# Substitutions in a minibinder against an archaeal lipoate–protein ligase

The target is lipoate–protein ligase from a Thermoprotei archaeon, possibly a single domain of it.

Target sequence: MVERMEIVKRIPGGKTLKVEVELEKGIIKKVVFSGDFFAYPPEVFEELEESLRYTRIEEIEEKIRKYHGKIALLGLSLEDIISTLKELLELS

Starting binder sequence: QMRRFRRVFARLPPPLRRRLFRALAALQRRDITERERERAFRELERIKREILGNGEIAPPDERELVIEMFEAIRAAALQ

Modelled complex:
Amino acid sequence: MVERMEIVKRIPGGKTLKVEVELEKGIIKKVVFSGDFFAYPPEVFEELEESLRYTRIEEIEEKIRKYHGKIALLGLSLEDIISTLKELLELS
Amino acid sequence: QMRRFRRVFARLPPPLRRRLFRALAALQRRDITERERERAFRELERIKREILGNGEIAPPDERELVIEMFEAIRAAALQ
Repeated sequence: MVERMEIVKRIPGGKTLKVEVELEKGIIKKVVFSGDFFAYPPEVFEELEESLRYTRIEEIEEKIRKYHGKIALLGLSLEDIISTLKELLELS
Repeated sequence: QMRRFRRVFARLPPPLRRRLFRALAALQRRDITERERERAFRELERIKREILGNGEIAPPDERELVIEMFEAIRAAALQ
């Protein structure tokens, strides 16, 4: 019923991104991004994760891009997050 | 995301939060020059010193946590 998936990807430049998704019928129930990158402010990054709950797969890119300029990321980019999440979801 | 650093961020006054964001945003840029990078690291060091010099932001039992946070920032910024 709920599918739980994850991918771990080494981003060029040395940081690791782990993406965990709970998915049901094309709808994200939960997503967690973790790794040895630094995200600031942490509450805005958590808001990004929360905003993806109950989001259709085709809407994730638009929602994530709304955080451009609102989160400082060291070790990877919002594009790395988008592409890694899309890669994981295409495996389903 | 290291949850333990959240306690430090929660205590930052808004001016320090803005300065921290600006410094990190500069380091995020792929086209940052070496001079701009050096300025950002100097600003991070100033922010660190201000945090460590204020017991309401960094109580004595959290000084190591603050030091670790800035070490993590530097490590992430260098690669």

All structures and outcomes here are computed, by comparing modelled interfaces, and none is measured.

## 1. Q79Y

With Q79Y, the modelled interface is essentially unchanged. The glutamine, in the binder's C-terminal loop, only grazes target G13, and tyrosine does the same. An aromatic ring seems to add little with so little surface to lie against. The starting sequence remains the working design.

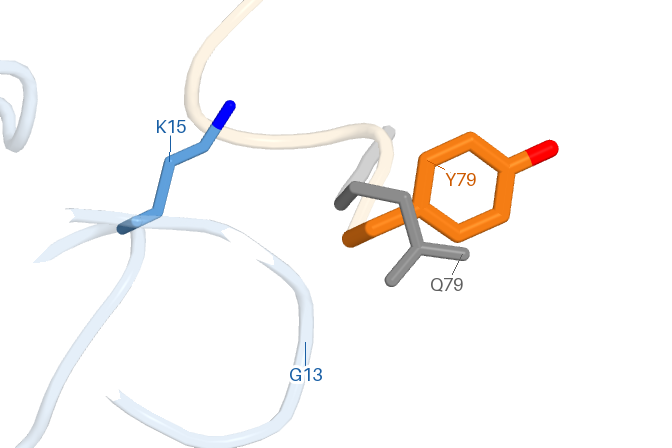
Q79Y near target G13 and K15, with the old side chain in gray, the new one in orange and target residues in blue. In every panel, a dashed line is a polar contact in that particular model; only those that persist from model to model count as bonds in the text.

## 2. F21L

F21L is predicted to destabilize the complex greatly. From binder helix 2, the phenylalanine lies against target Y40, P41, K70, I71 and A72, while leucine reaches only Y40. Hydrophobicity alone appears insufficient: spanning this patch probably takes a broad, flat ring. F21 stays.

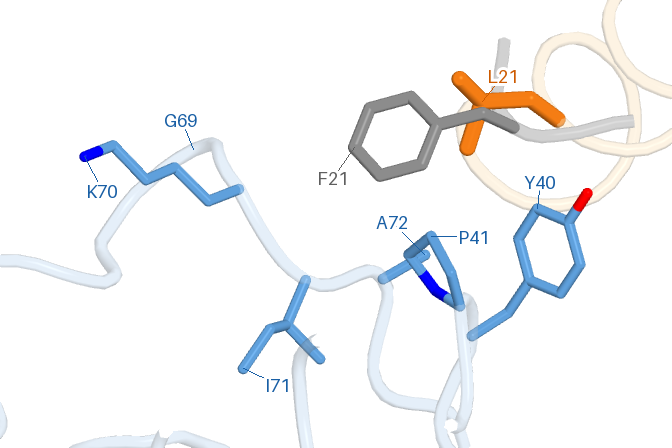
F21L beside target Y40, P41 and G69 to A72.

## 3. F21D

The F21D mutant ranks far lower than the working design. Aspartate touches and hydrogen-bonds to target Y40 but abandons the rest of the patch. Binder R17 trades its backbone hydrogen bond to Y40 for other contacts with that residue, and binder Q28 loses its hold on target L73. Binder R3 now meets target E46, yet the new contacts apparently cannot make up for replacing a ring with a small, charged group. The mutant is dropped.

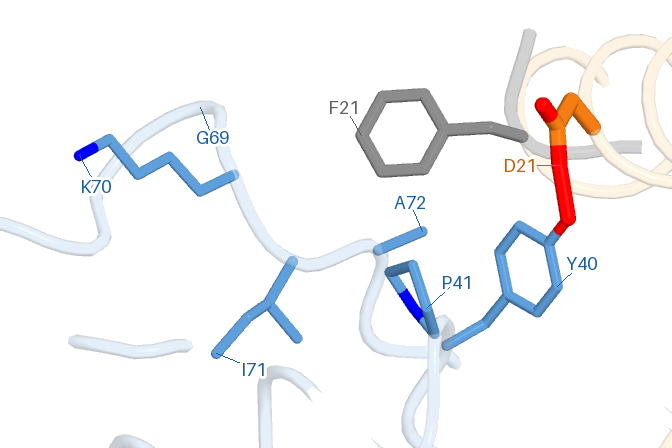
F21D with target Y40, P41 and G69 to A72.

## 4. Q1W

The modelled interface deteriorates with Q1W. The binder's N-terminal glutamine only skims target G35 and F37, whereas tryptophan hydrogen-bonds to the backbone of target F33 and rests against A39 and F45. Binder M2 also gains contact with target F38. These gains do not explain the result, a reminder that more contact need not mean a better design. Q1 is retained.

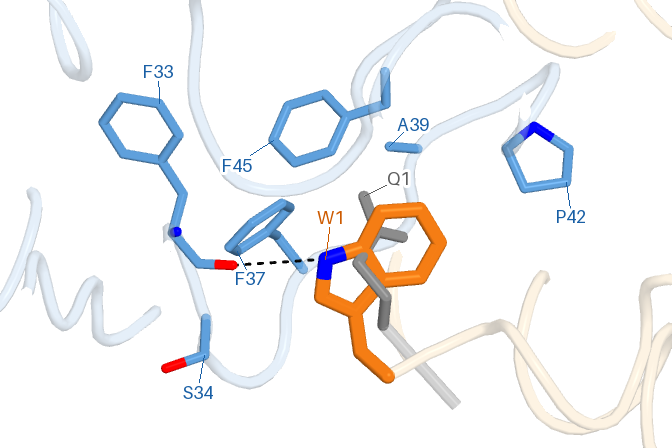
Q1W among target F33, S34, F37, A39, P42 and F45.

## 5. L20W and A76L

Together, L20W and A76L rank far lower. On binder helix 2, position 20 extends its contact from target Y40 to F38. On helix 4, position 76 spreads from target L74 to K15, F37 and F38 as well.

Meanwhile, binder R17 and A75 lose their backbone hydrogen bonds to target Y40 and K15, respectively, and binder Q28 no longer leans against target L73. The added bulk may push neighbours out of place, though either substitution could be responsible. Neither is kept.

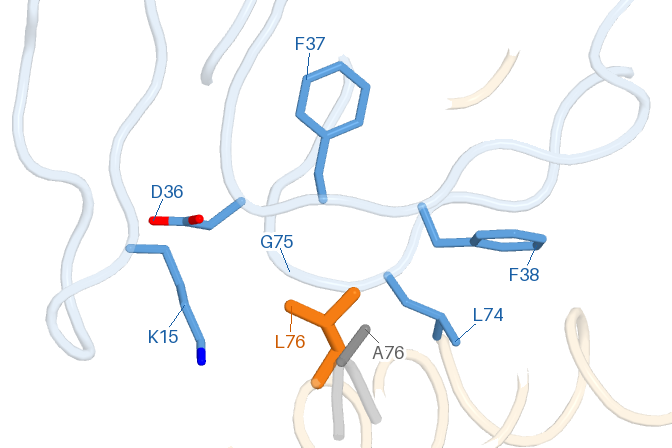
A76L near target K15, D36 to F38, L74 and G75.

## 6. F5Y and L24N

Combining F5Y with L24N makes the modelled interface deteriorate sharply. Originally, F5 on binder helix 1 touches target F38, and L24 on helix 2 touches F38 and Y40. The mutant has no reliable placement on the target, so its contacts cannot be read. Both substitutions bring polar groups to an aromatic surface, which may be costly, but their effects cannot be separated. The working design stands.

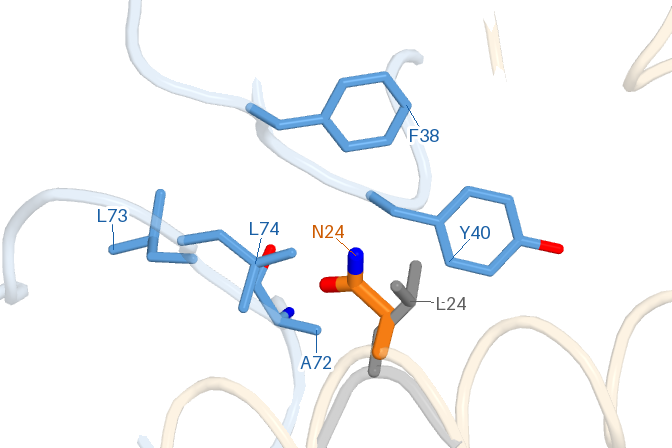
L24N, with the mutant laid onto the earlier design's pose, near target F38, Y40 and A72 to L74.

## 7. F5I and A77G

A large destabilization of the complex is predicted for F5I with A77G. Isoleucine still touches target F38, and glycine, like the alanine before it, only brushes target L74. The hydrogen bond from binder A75's backbone to target K15 disappears. Isoleucine may cover F38 less well than a ring, or glycine may loosen binder helix 4. Both substitutions are discarded.

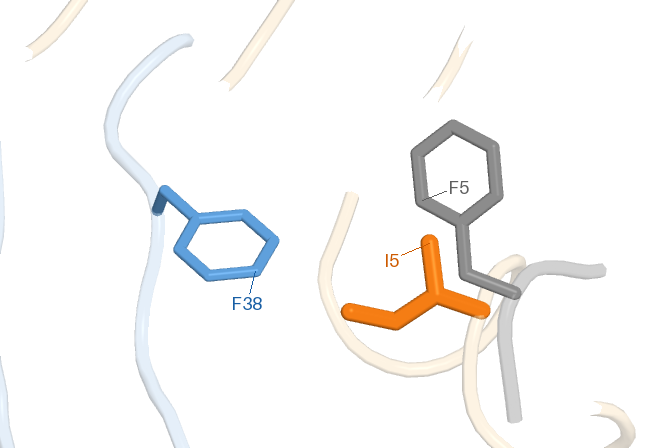
F5I beside target F38.

## 8. F21W

The modelled interface improves with F21W. Tryptophan meets the same target residues as phenylalanine: Y40, P41, K70, I71 and A72. Its larger ring system plausibly covers them more fully, which fits the poor showing of leucine and aspartate.

Binder helix 1 also gains contacts: M2 with target F38, R6 with target P42, and a hydrogen bond from R3 to the backbone of target F33. Binder Q28 gives up its packing against target L73. This mutant becomes the working design.

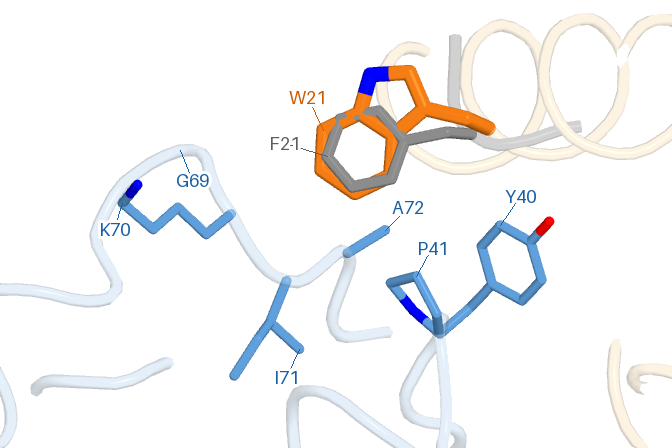
F21W against target Y40, P41 and G69 to A72.

## 9. L24D

L24D ranks far below the new working design. The leucine rests against target Y40, and with aspartate the model finds no dependable binding arrangement. Since this substitution comes alone, it shows that binder position 24 is sensitive. Shielding a carboxylate from water beside an aromatic ring is a likely penalty, so L24 remains.

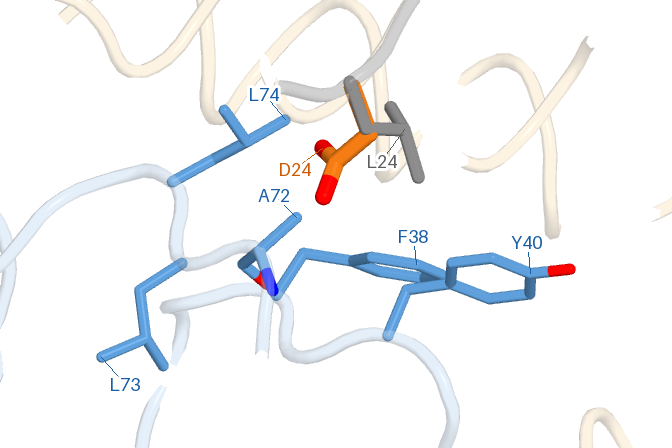
L24D, with the mutant laid onto the earlier design's pose, near target F38, Y40 and A72 to L74.

## 10. R3E and A76N

R3E paired with A76N is predicted to destabilize the complex severely. Binder R3 hydrogen-bonds to the backbone of target F33 and forms a salt bridge with E49, while glutamate makes no lasting contact. At binder position 76, asparagine keeps target L74, loses F37 and adds a hydrogen bond to the backbone of L73.

Binder M2 also parts from target A39, and binder R6 stops packing against target P42 and E43. Charge reversal near an acidic target helix could unsettle binder helix 1, but the asparagine may contribute too. Neither substitution goes forward.

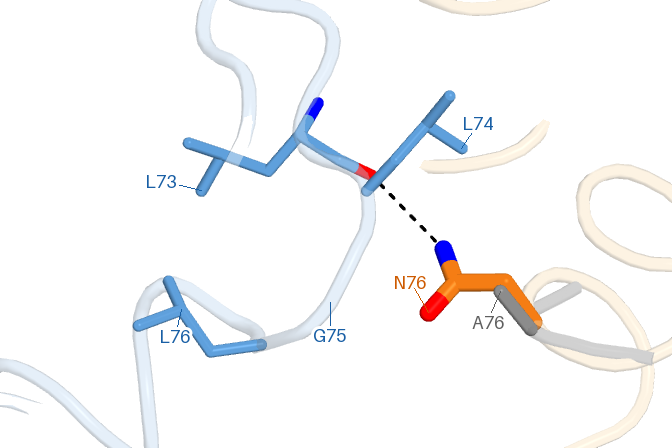
A76N, with the old binder laid onto the new pose, near target L73 to L76.

## 11. M2F and A25S

The mutant carrying M2F and A25S ranks higher. On binder helix 1, methionine contacts target F37, F38, A39 and F45, and phenylalanine keeps these while adding P42. Position 25, on helix 2, only grazes target A72 as either alanine or serine. Separately, the binder's own A72 comes into contact with target F38.

A ring nestled among aromatic neighbours is a plausible source of the gain, although the pairing leaves the credit unassigned. Both substitutions join W21 in the working design.

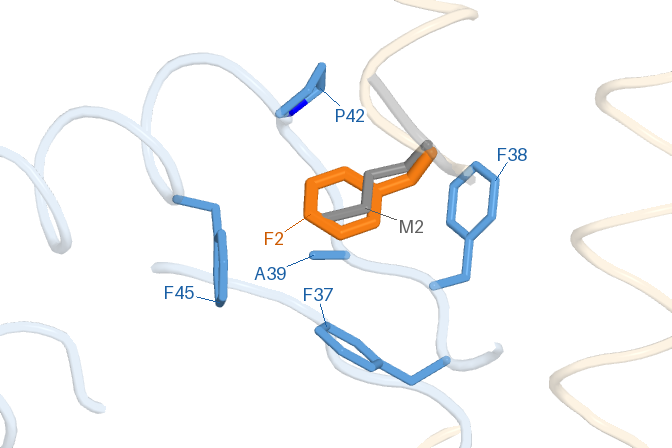
M2F among target F37, F38, A39, P42 and F45.

## 12. R30E

R30E leaves the ranking about where it was. The arginine, in a binder loop, makes only glancing contact with target D80, and glutamate has no persistent partner. Charge seems to matter little at this edge of the interface. The working design keeps R30.

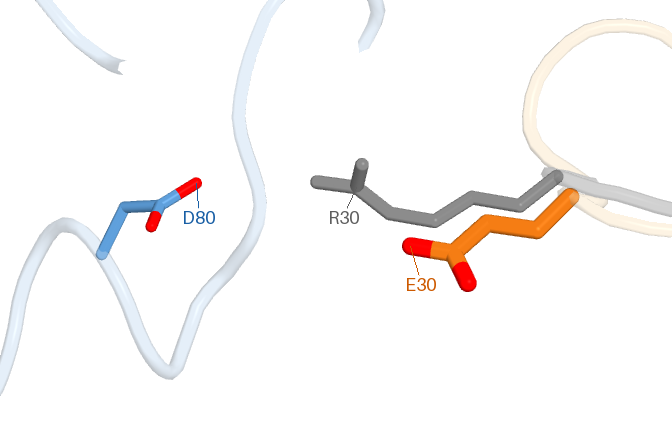
R30E near target D80.

## 13. I73Y and L78H

With I73Y and L78H, the modelled interface deteriorates markedly. Position 73 on binder helix 4 touches target F38 before and after. In the binder's terminal loop, L78 makes a backbone hydrogen bond to target K15, but histidine only brushes that lysine. Since side chains affect such a bond indirectly, the tail may have shifted, through either the histidine or the bulkier tyrosine. The pair is set aside.

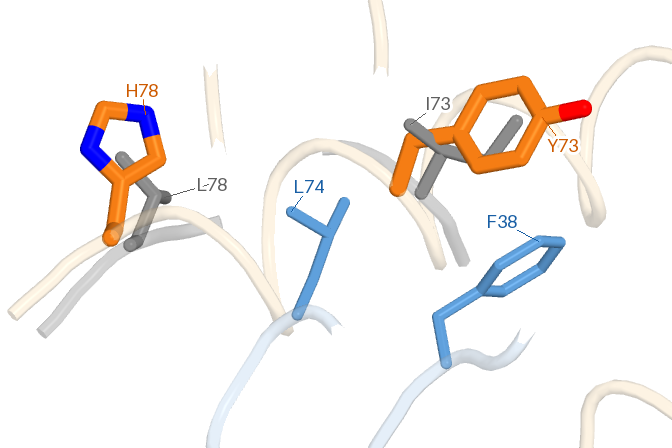
I73Y and L78H, with target F38 and L74.

## 14. F2M and W21F

F2M and W21F, which restore the starting residues at both positions, rank lower. Methionine lacks the ring's contacts with target P42 and F45. Phenylalanine at 21 misses target G69, which tryptophan reaches in the working design. Binder R3 also loses its hydrogen bond to the backbone of target F33, and binder A72 leaves target F38.

The result agrees with the earlier gain from tryptophan but does not isolate position 2. F2 and W21 both stay.

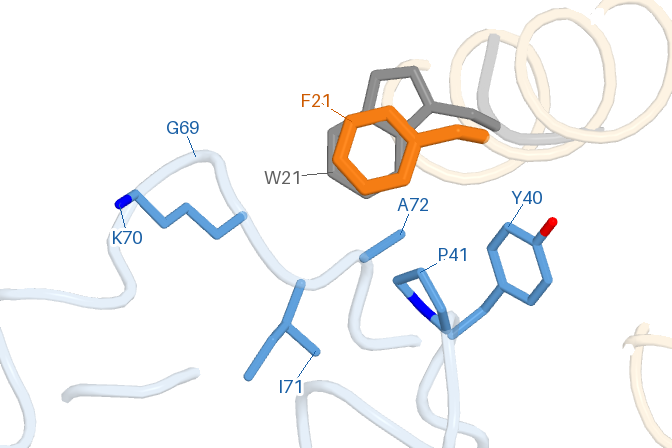
W21F beside target Y40, P41 and G69 to A72.

## 15. L20F and L24D

The prediction for L20F with L24D is a strongly destabilized complex. Both binder leucines lie against target Y40, and the mutant cannot be positioned with any certainty. L24D had this effect alone, so all that can be said of L20F is that it does not rescue it. Both leucines are retained.

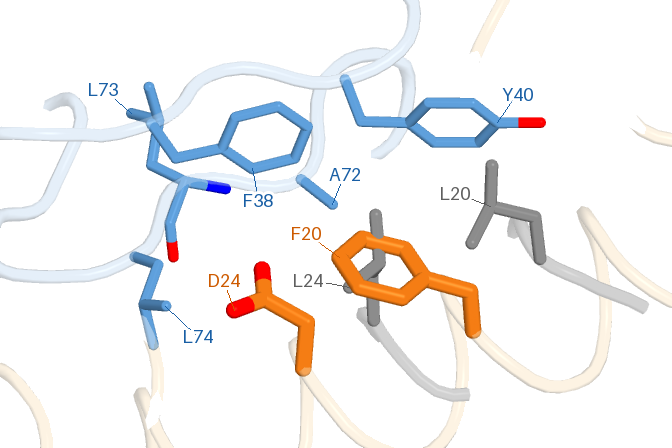
L24D and L20F near target F38, Y40 and A72 to L74.

## 16. Q28F

Q28F ranks far lower. From binder helix 2, the glutamine touches target A72 and L73 and hydrogen-bonds to the backbone of L73. Phenylalanine keeps only a nonpolar contact with L73. Backbone groups on a target strand can need a polar partner even where the side chains are hydrophobic, and the ring's inability to supply one probably explains the drop. Q28 stays.

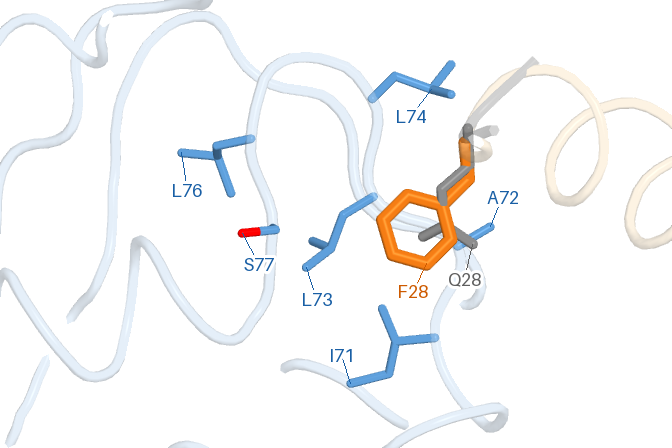
Q28F near target I71 to L74, L76 and S77.

## 17. A75G

The modelled interface holds roughly steady with A75G. This residue on binder helix 4 hydrogen-bonds to target K15 through its backbone, which glycine does too. The methyl group appears dispensable, and the working design is unchanged.

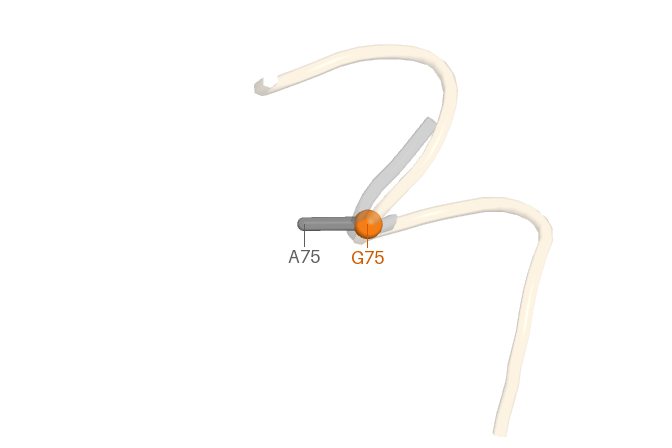
A75G, with no target residue close enough to be drawn.

## 18. L78W

L78W is predicted to have little effect on the complex's stability. Tryptophan preserves the backbone hydrogen bond from the binder's tail to target K15 and adds no contact. There seems to be room for bulk here but no reward for it, so L78 remains.

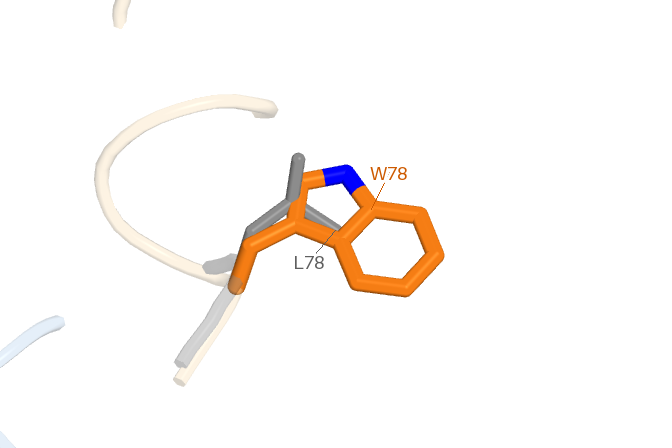
L78W, with no target residue near enough to be shown.

## 19. A72M

The A72M mutant ranks about level with the working design. On binder helix 4, methionine touches target F38 just as alanine does. Binder A76 loses contact with F38, and binder L78 loses its backbone hydrogen bond to target K15. The longer side chain may offset these losses, or they may simply be minor. The substitution is not adopted.

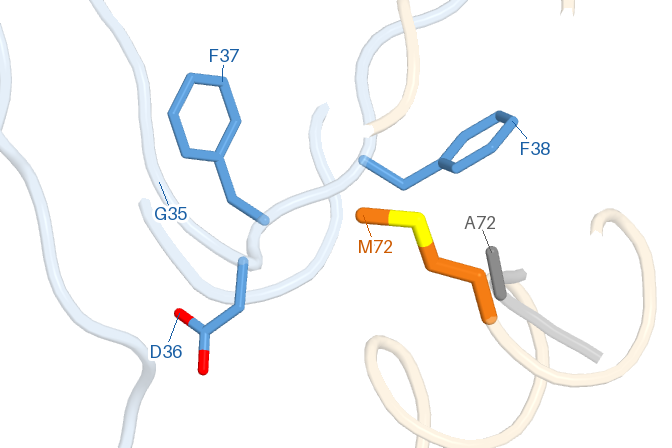
A72M near target G35 to F38.

## What this target wants from a binder

The best design carries M2F, F21W and A25S. It ranks far higher than the start, and its interface is predicted with confidence.

Final binder sequence: QFRRFRRVFARLPPPLRRRLWRALSALQRRDITERERERAFRELERIKREILGNGEIAPPDERELVIEMFEAIRAAALQ

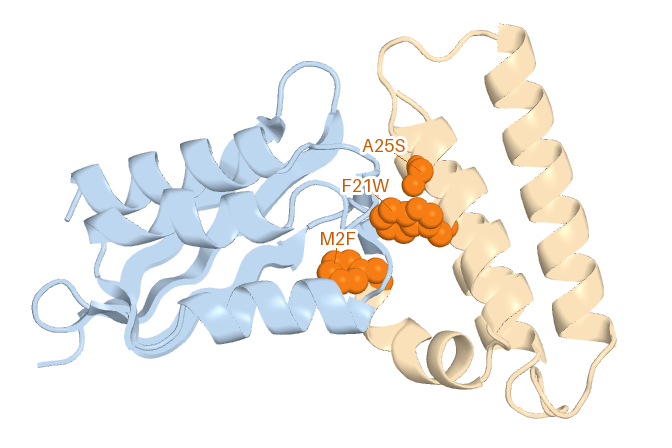
The final complex, with the target in pale blue, the binder in pale orange and side chains that differ from the start as orange spheres.

The predictions favor hydrophobic coverage of target F38 and Y40. Binder position 21 does best with a large aromatic, tryptophan above phenylalanine, spanning target Y40, P41 and G69 to A72. Binder L20 and L24 also rest on Y40, while F2, F5, F9, A72, I73 and A76 gather around target F38. F2 extends to target P42 and F45, though its benefit is seen only alongside S25.

Around this core, the favored design supplies matched polar partners. Binder R3, R6 and R17 pair with target E49, E46 and E43, respectively, although none is tested alone. Binder position 28 appears to need a side chain such as glutamine that can hydrogen-bond to the backbone of target L73. The binder's C-terminal end holds target K15 through backbone atoms, and the single substitutions at 72, 75, 78 and 79, like that at 30, make little difference.

The predictions argue against leucine or aspartate at binder position 21, aspartate at 24, phenylalanine at 28 and tryptophan at 1. Changes at 3, 5, 20, 73, 76 and 77 also call for caution, though they fare poorly only in pairs and their individual effects remain unknown.